Substitutions in a minibinder against a JAB domain-containing protein

Target: MATMVYDSDLRTLNESELVYKISNRKDVNFNNESTFEDFVQQLTPGRKETALAVIELYTRMKAKKDNANRILSSLDIYTLMHPIMANLEVEESWAIFMNMASRVIKSQRISKGGLSSTAVDVRVILKEALLCNAVSIALVHNHPSGAIRPSREDDRLTKSLADACNILNIRLVDHVIVTDGHFYSYADEGRL

Starting binder: MSEIERRYFSPEAMARFRRAQARLGRAQKDRLADLLLLVVEPGLSPAERRRYEREFERLERAA

Co-folded model of the target and the binder:
């Protein structure tokens, strides 16, 4: 949100005082018969146009903020994780846990020093998904070498996690490999 | 889906699990999640699975 021209003193005003600042009118009350929408419609043409533009702009900015932690594409995964992972000196694996609205519940490091396809690593991921009530998971790791193609071990882990997710009725939405400036997505490549 | 998977991972079963977790203390939440994963563990003997299932059901009922 851009900084307001006024300081925070507006937050101390009651509704009548705010109404006055918008409309230069003093006797406006909001109730079942006189709504905020009625108030806006009754403003003078110039004030009305300005108010509607501010409302529309705020609505759009609020929707952007509400979408900030949603994972709808591989690019969203990359954008979320790149600041954390792109310049790491060692390989790390992370899991992103999401709710039914595809909002991130949390991101958690699963391993440091390489990927593992052992039952322990998959079990750790699934236990955390159960504890945080995740309905979907994205797996993410980096290659410090800069190689963006999956290794054979990446493929084995992806399959192991996908199979386990199916048993638990949790959706594995993607596995993304992050490098500086680039990423590989199993989902985008049809290999998930 | 196996009958065990339907028993423990159907929408209704998961709803019961989440309600139990909301009522349990931290250590019991952790154990309940472990037990849920153990009942579907590959290579588990029928006797081991039954022991885990009984513990899970007891803990879930106590919640």
């Amino acid at each position: 949100m851009a900084t307001m021209v006024y300081d925070s003193d507006l937050r101390t005003l009651n509704e009548s005082e705010l109404v006055y600042k918008i409309s230069n009118r003093k006797d406006v009350n909001f109730n079942n018969e006189s709504t905020f929408e009625d108030f806006v419609q009754q403003l003078t043409p110039g004030r009305k146009e300005t108010a509607l533009a501010v409302i529309e702009l705020y609505t759009r900015m609020k929707a952007k903020k509400d979408n900030a932690n949603r994972i709808l594409s591989s690019l969203d995964i990359y954008t979320l994780m790149h600041p954390i992972m792109a310049n790491l000196e060692v390989e790390e694996s992370w899991a992103i846990f999401m709710n039914m609205a595809s909002r991130v519940i949390k991101s958690q490091r699963i391993s440091k020093g390489g990927l593992s396809s052992t039952a322990v690593d998959v079990r750790v991921i699934l236990k955390e998904a159960l504890l945080c009530n995740a309905v979907s998971i994205a797996l993410v790791h980096n290659h410090p070498s800069g190689a963006i193609r999956p290794s054979r071990e990446d493929d084995r882990l992806t399959k192991s996690l996908a199979d386990a997710c199916n048993i638990l009725n949790i959706r594995l939405v993607d596995h993304v490999i992050v490098t500086d400036g680039h990423f590989y997505s199993y989902a985008d490549e049809g290999r998930l | 889906m196996s009958e065990i998977e339907r028993r423990y991972f159907s929408p209704e079963a998961m709803a019961r699990f989440r309600r139990a977790q909301a009522r349990l203390g931290r250590a019991q939440k952790d154990r309940l999640a472990d037990l849920l994963l153990l009942v579907v563990e590959p290579g588990l003997s029928p006797a081991e699975r039954r022991r885990y299932e009984r513990e899970f059901e007891r803990l879930e009922r106590a919640a």

The target site comprised a helical stretch bearing R123, L126, K127, L130 and L131, a second bearing A164, I167 and L168, and the loop residues N133 and N169. It offered hydrophobic surface beside positive charge. All structures and binding effects were computed, not measured, and may be mistaken. Each round modified the reference, the best binder so far. Substituted positions always belong to the binder, whose third helix supplied most of the starting interface.

Round 1 combined E5Y, R18T and L37R. E5 had rested on the target's I167, R18 on N133, and L37 on L126, K127, L130 and L168. Compared with the reference, the variant showed a large predicted loss of affinity. No reliable pose emerged. Arginine at 37 plausibly put positive charge among leucines and beside K127, though its effect was not isolated.

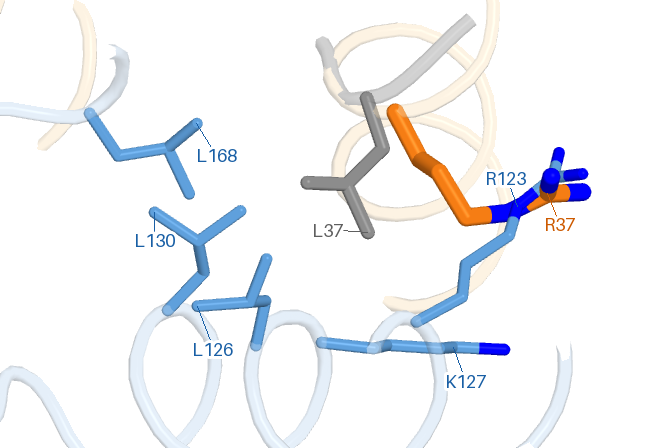
L37R laid onto the earlier pose near R123, L126, K127, L130 and L168, with the old side chain gray, the new orange and target residues blue. Throughout, dashed lines are the polar contacts of just the one model drawn; the text counts only contacts that most of the models share.

Round 2 made M14L, Q21E, D34T and L37D. M14 and Q21 had grazed the target's L130, D34 had formed a salt bridge with K127, and L37 had sat among the leucines. Introducing these sharply lowered predicted affinity. The pose was unresolved; removing the bridge and burying a carboxylate were both possible causes.

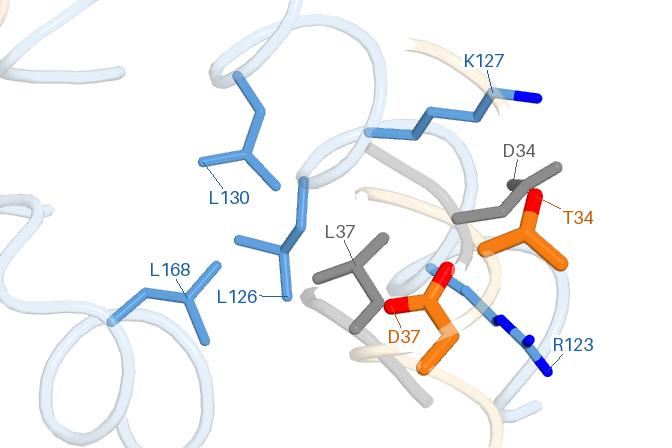
L37D and D34T laid onto the earlier pose near L126, K127 and L130.

Round 3 paired M14L, at the fringe of the target's L130, with V40M, where valine had touched I167. Scored against the reference, its binding was predicted to be worse. L14 made only glancing contacts and M40 stayed on I167, while the binder's L37 lost L168, which may have been the cost.

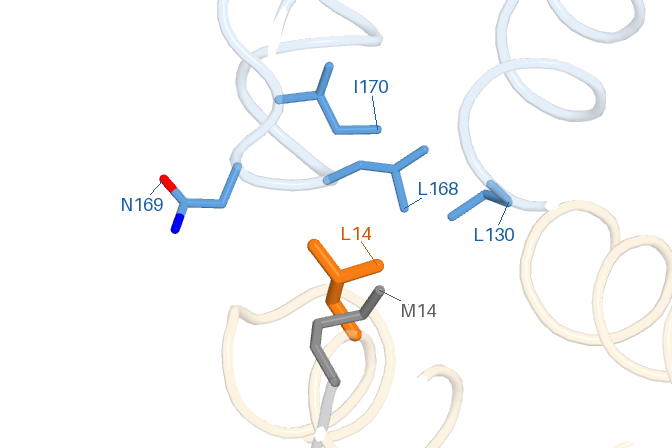
M14L beside the target's L130, L168, N169 and I170.

Round 4 tried M14L with K29H and D30E. M14 had skimmed the target's L130 and K29 its L131, while D30 had bridged to K127. The variant showed essentially no change in predicted affinity, and the reference stayed. E30 traded the bridge for packing on L131, and the binder's Q21 gained a hydrogen bond to N133, perhaps in compensation.

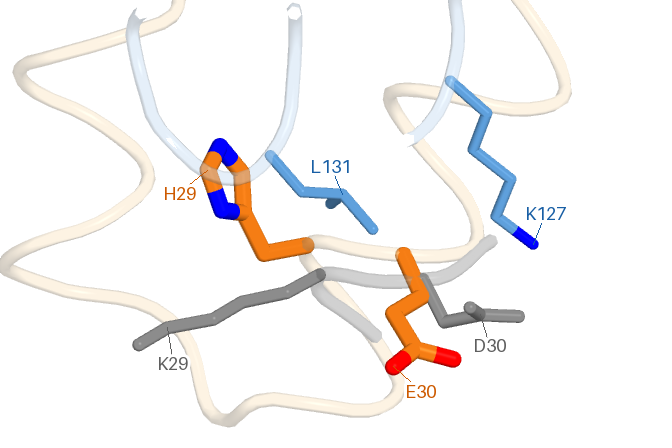
D30E and K29H beside the target's K127 and L131.

Round 5 introduced R18Y and A33P. R18 had lain against the target's N133, and A33 against L130 and L131. The pair lowered predicted affinity and left no dependable pose. Proline lacks the backbone hydrogen a helix needs, so it may have distorted the third helix.

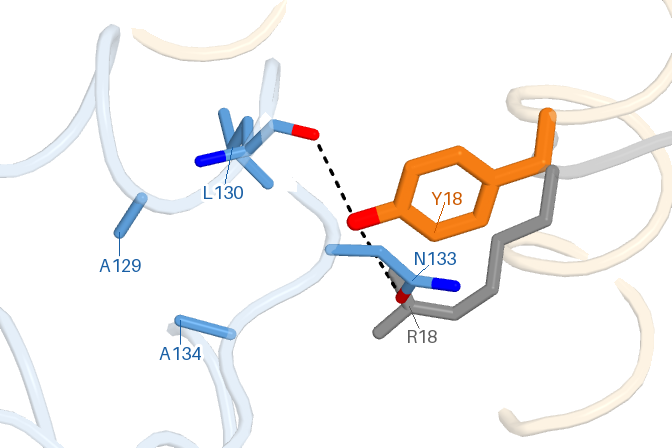
R18Y near the target's A129, L130, N133 and A134.

Round 6 combined F9M, D34E and L38M. F9 had packed on the target's L168, D34 had both packed and paired with K127, and L38 had made no lasting contact. Binding was judged worse in the prediction. M9 reached I167 and L168, M38 remained unengaged, and E34 kept the bridge without the packing. That lost packing, or the missing aromatic ring, could have been responsible.

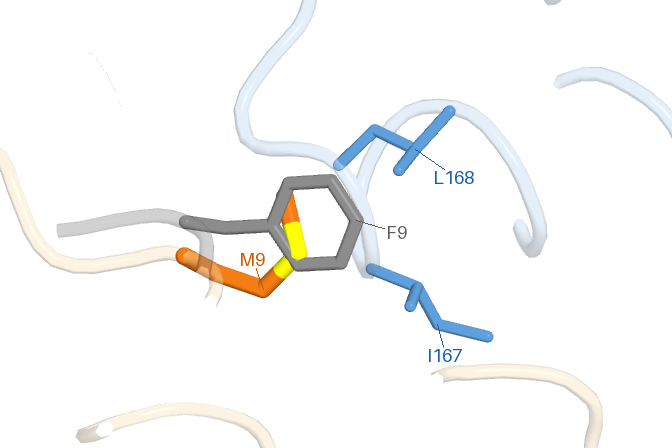
F9M beside the target's I167 and L168.

Round 7 joined L38D, at the unengaged leucine, with V40M, at the valine touching the target's I167. The binder carrying both showed a predicted gain in affinity and became the reference. D38 and the binder's D34 each formed a salt bridge with R123, and M40 packed on L168, which L37 gave up. Since V40M had also been in the weaker round 3 variant, the added charge pairing seemed the likelier source.

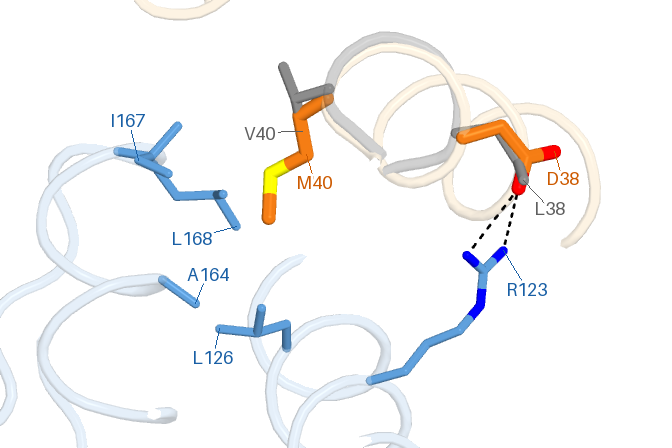
V40M and L38D near the target's R123, A164, I167 and L168.

Round 8 tested R18Y alone, where arginine now only brushed the target's N133, A134 and V135. Introducing it raised predicted affinity, and it was kept. Y18 packed on L130 and N133, and the binder's M40 gained A164, although A33 and L36 lost some packing. The ring probably covered the edge of the hydrophobic patch better, which also cast suspicion on the proline in round 5.

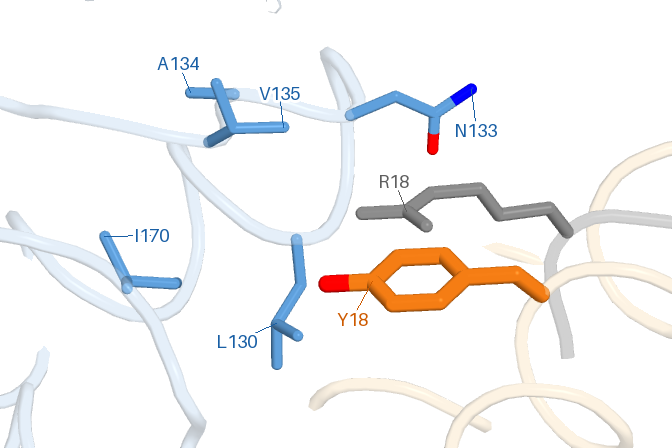
R18Y beside the target's L130, N133, A134 and V135.

Round 9 made E5A, F9K, L37N and D38S. E5 and F9 had touched the target's I167, F9 also L168, L37 had spanned R123, L126, K127 and L130, and D38 had paired with R123. The variant was predicted to bind far worse, with no trustworthy pose. It probably suffered from losing hydrophobic packing and a salt bridge at once.

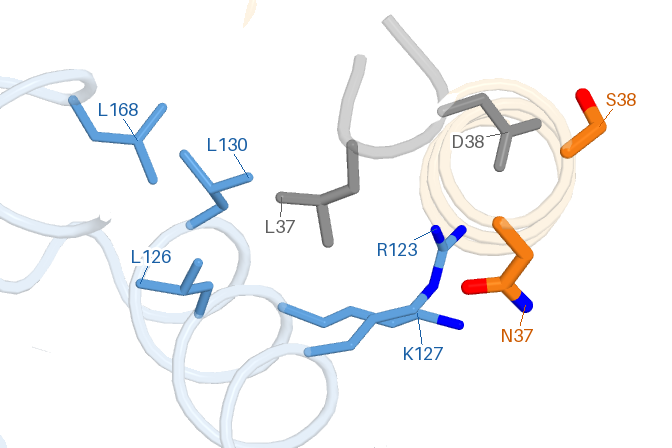
L37N and D38S laid onto the earlier pose near R123, L126 and L130.

Round 10 made only F17V, replacing a ring that lay on the target's L130. This binder showed a large loss of predicted affinity. V17 had no stable contact, and the binder's E5 and E41 lost I167 and R123 respectively. Valine was apparently too short to reach L130, and the binder may have shifted as a result.

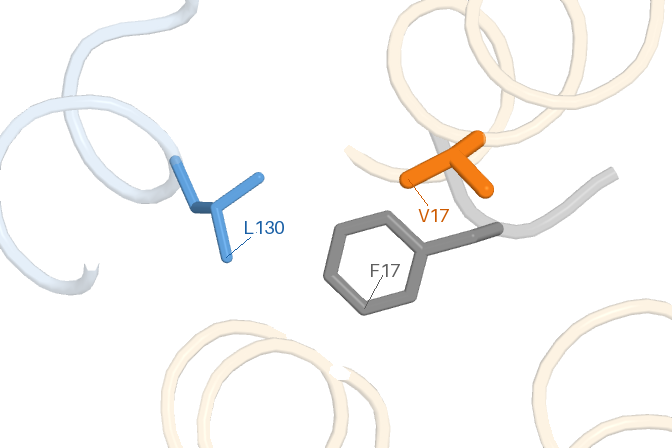
F17V beside the target's L130.

Round 11 combined L36D, L37E and D38E. L36 had grazed the target's L130, L37 had occupied the middle of the site, and D38 had bridged to R123. Introducing them greatly lowered predicted affinity, and no pose was convincing. Despite the positive charges nearby, carboxylates at 36 and 37 likely suited the target's leucines poorly.

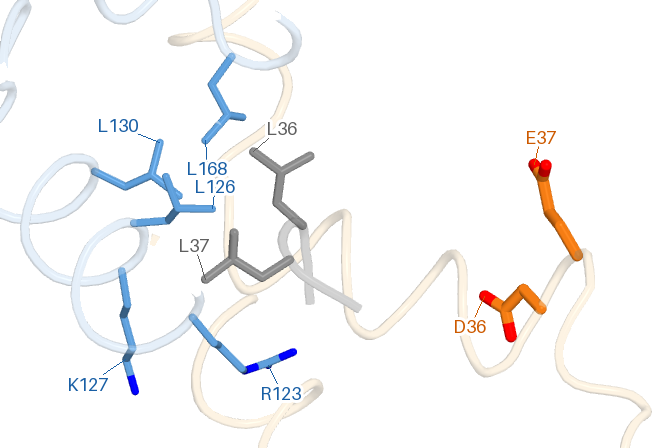
L37E and L36D laid onto the earlier pose near L126, K127 and L130.

Round 12 tested L37M alone, at the leucine contacting the target's R123, L126, K127 and L130. Its computed binding was judged far worse. M37 retained only R123 and L126, and the binder's M40 lost L168. Hydrophobicity alone was insufficient, suggesting that leucine's branched shape mattered.

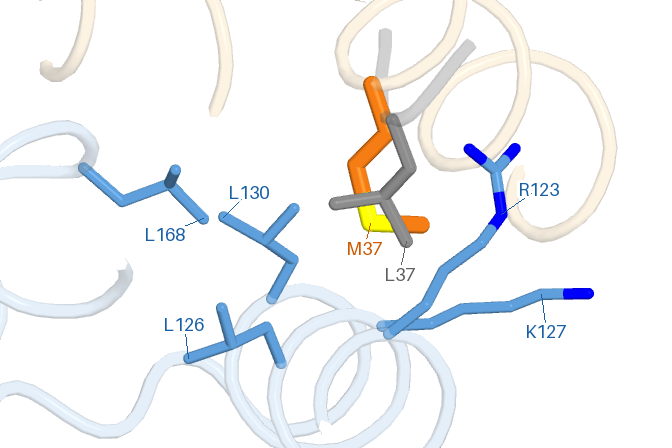
L37M among the target's R123, L126, K127, L130 and L168.

Round 13 made Q21L, D30S, A33V and D38L. Q21 had hydrogen-bonded to the backbone of the target's L130, A33 had packed on that residue, and D30 and D38 had bridged to K127 and R123 respectively. Predicted affinity was about unchanged, and the reference stood. L21 only skimmed L130, S30 hydrogen-bonded to K127, and V33 added packing on K127 and L131. The extra packing may have offset the loss of the R123 bridges from positions 34 and 38.

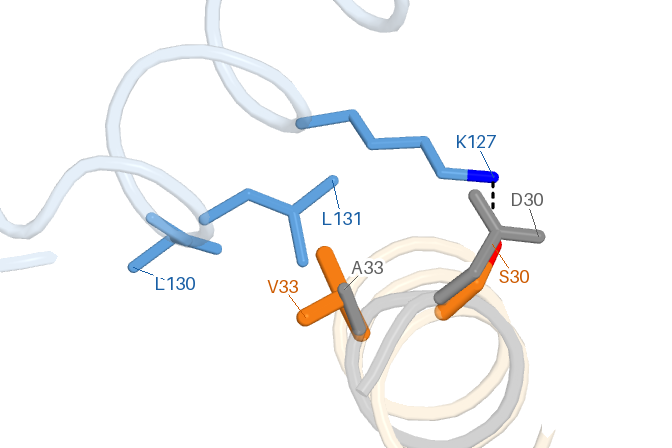
A33V and D30S beside the target's K127, L130 and L131.

Round 14 combined A33S, L37V and E41K. A33 and L37 had both touched the target's L130, and E41 had paired with R123. Together they lowered predicted affinity steeply. S33 packed on L130 and L131, but V37 fell short of L130, K41 put a like charge near R123, and the binder's D34 lost its bonds to that arginine. Poorer filling and repulsion probably both contributed.

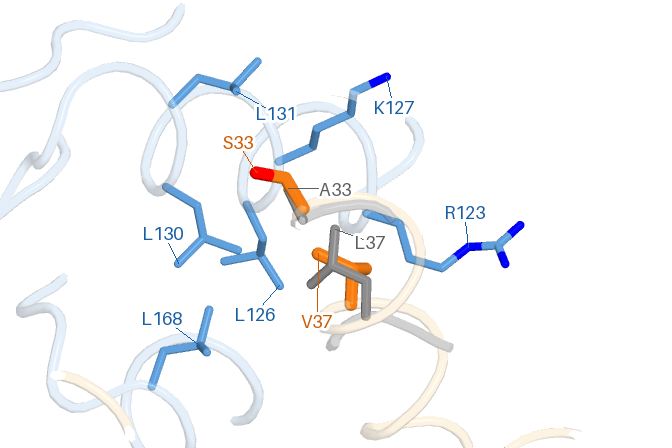
L37V and A33S near the target's L126, K127, L130 and L131.

Round 15 introduced Y18W, Q21L and M40G. Y18 had covered the target's L130 and N133, Q21 had bonded to the L130 backbone, and M40 had contacted L126, A164, I167 and L168. Binding was predicted to be far worse, and no pose could be trusted. Glycine would remove that packing and loosen the helix, although the bulkier tryptophan could not be excluded.

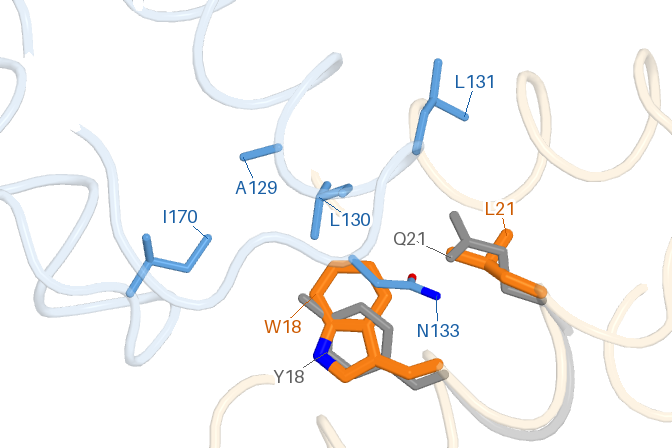
Y18W and Q21L laid onto the earlier pose near L130, L131 and N133.

Round 16 made M14L, Q21L, K29Q and R58A. M14 had brushed the target's L130 and L168, Q21 had held its backbone hydrogen bond, K29 had grazed L131, and R58 had no persistent contact. The variant showed a predicted gain in affinity and became the reference. L14 now packed on L168, and the binder's A33 and L36 regained L131 and L130, while E5 lost I167 and M40 lost A164. L21, Q29 and A58 made little or no contact. Better hydrophobic seating was plausible, but no substitution could be credited alone, and M14L had brought no gain in earlier combinations.

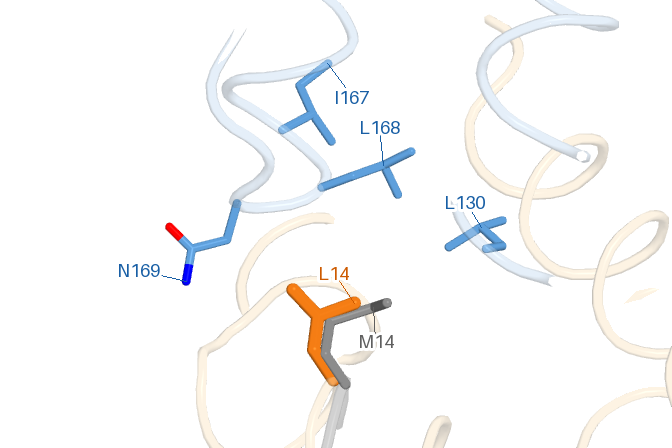
M14L beside the target's L130, I167, L168 and N169.

Round 17 combined D30S, E48Q and E57D. D30 had bridged to the target's K127, whereas the two glutamates, in the fourth helix, had no regular contact. Introducing the set raised predicted affinity, and it was carried forward. S30 hydrogen-bonded to K127, and Q48 and D57 stayed unengaged. These contacts did not explain the gain.

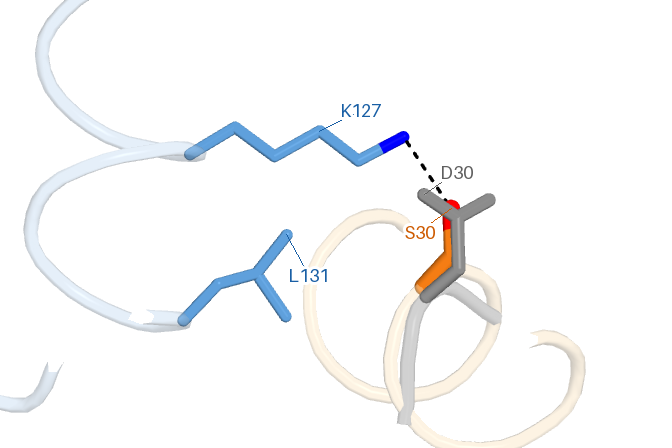
D30S beside the target's K127 and L131.

Round 18 paired F9L with D38E. F9 had packed on the target's I167 and L168, and D38 had bridged to R123. Against the reference, binding was predicted to be far worse. L9 kept only I167; E38 preserved the bridge, but the binder's D34 lost a backbone hydrogen bond with R123. Either the smaller hydrophobe or the longer acid could have upset the fit.

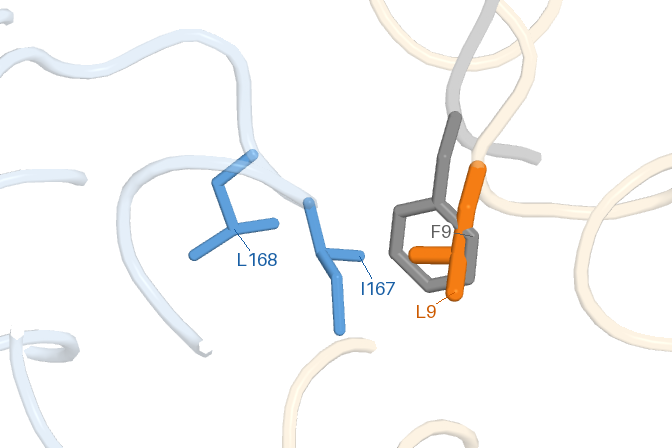
F9L beside the target's I167 and L168.

The best design was the round 17 variant, carrying M14L, R18Y, Q21L, K29Q, D30S, L38D, V40M, E48Q, E57D and R58A. It was predicted to bind far better than the start, with a confidently modelled interface.

Final binder: MSEIERRYFSPEALARFYRALARLGRAQQSRLADLLLDVMEPGLSPAQRRRYEREFDALERAA

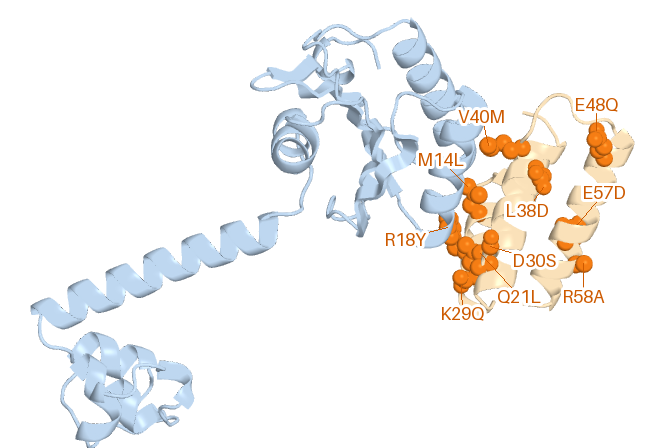
The final complex, with the target pale blue, the binder pale orange and side chains that differ from the start as orange spheres.

The predictions favored a binder that covered the target's leucines and met its positive charges at the rim. The clearest preferences, from single substitutions, were leucine at 37 across R123, L126, K127 and L130, phenylalanine at 17 on L130, and tyrosine at 18 on L130 and N133. Combined substitutions gave weaker support to F9, L14 and M40 on the patch around I167 and L168, with A33 and L36 adding packing on L130. Aspartate at 34 suited R123 and K127, aspartate at 38 suited R123, and a serine hydrogen bond to K127 sufficed at 30. The predictions disfavored every replacement tried at 37, even methionine, and shrinking F17. Less certainly, they argued against replacing F9, placing positive charge near R123, and putting proline or glycine in the third helix.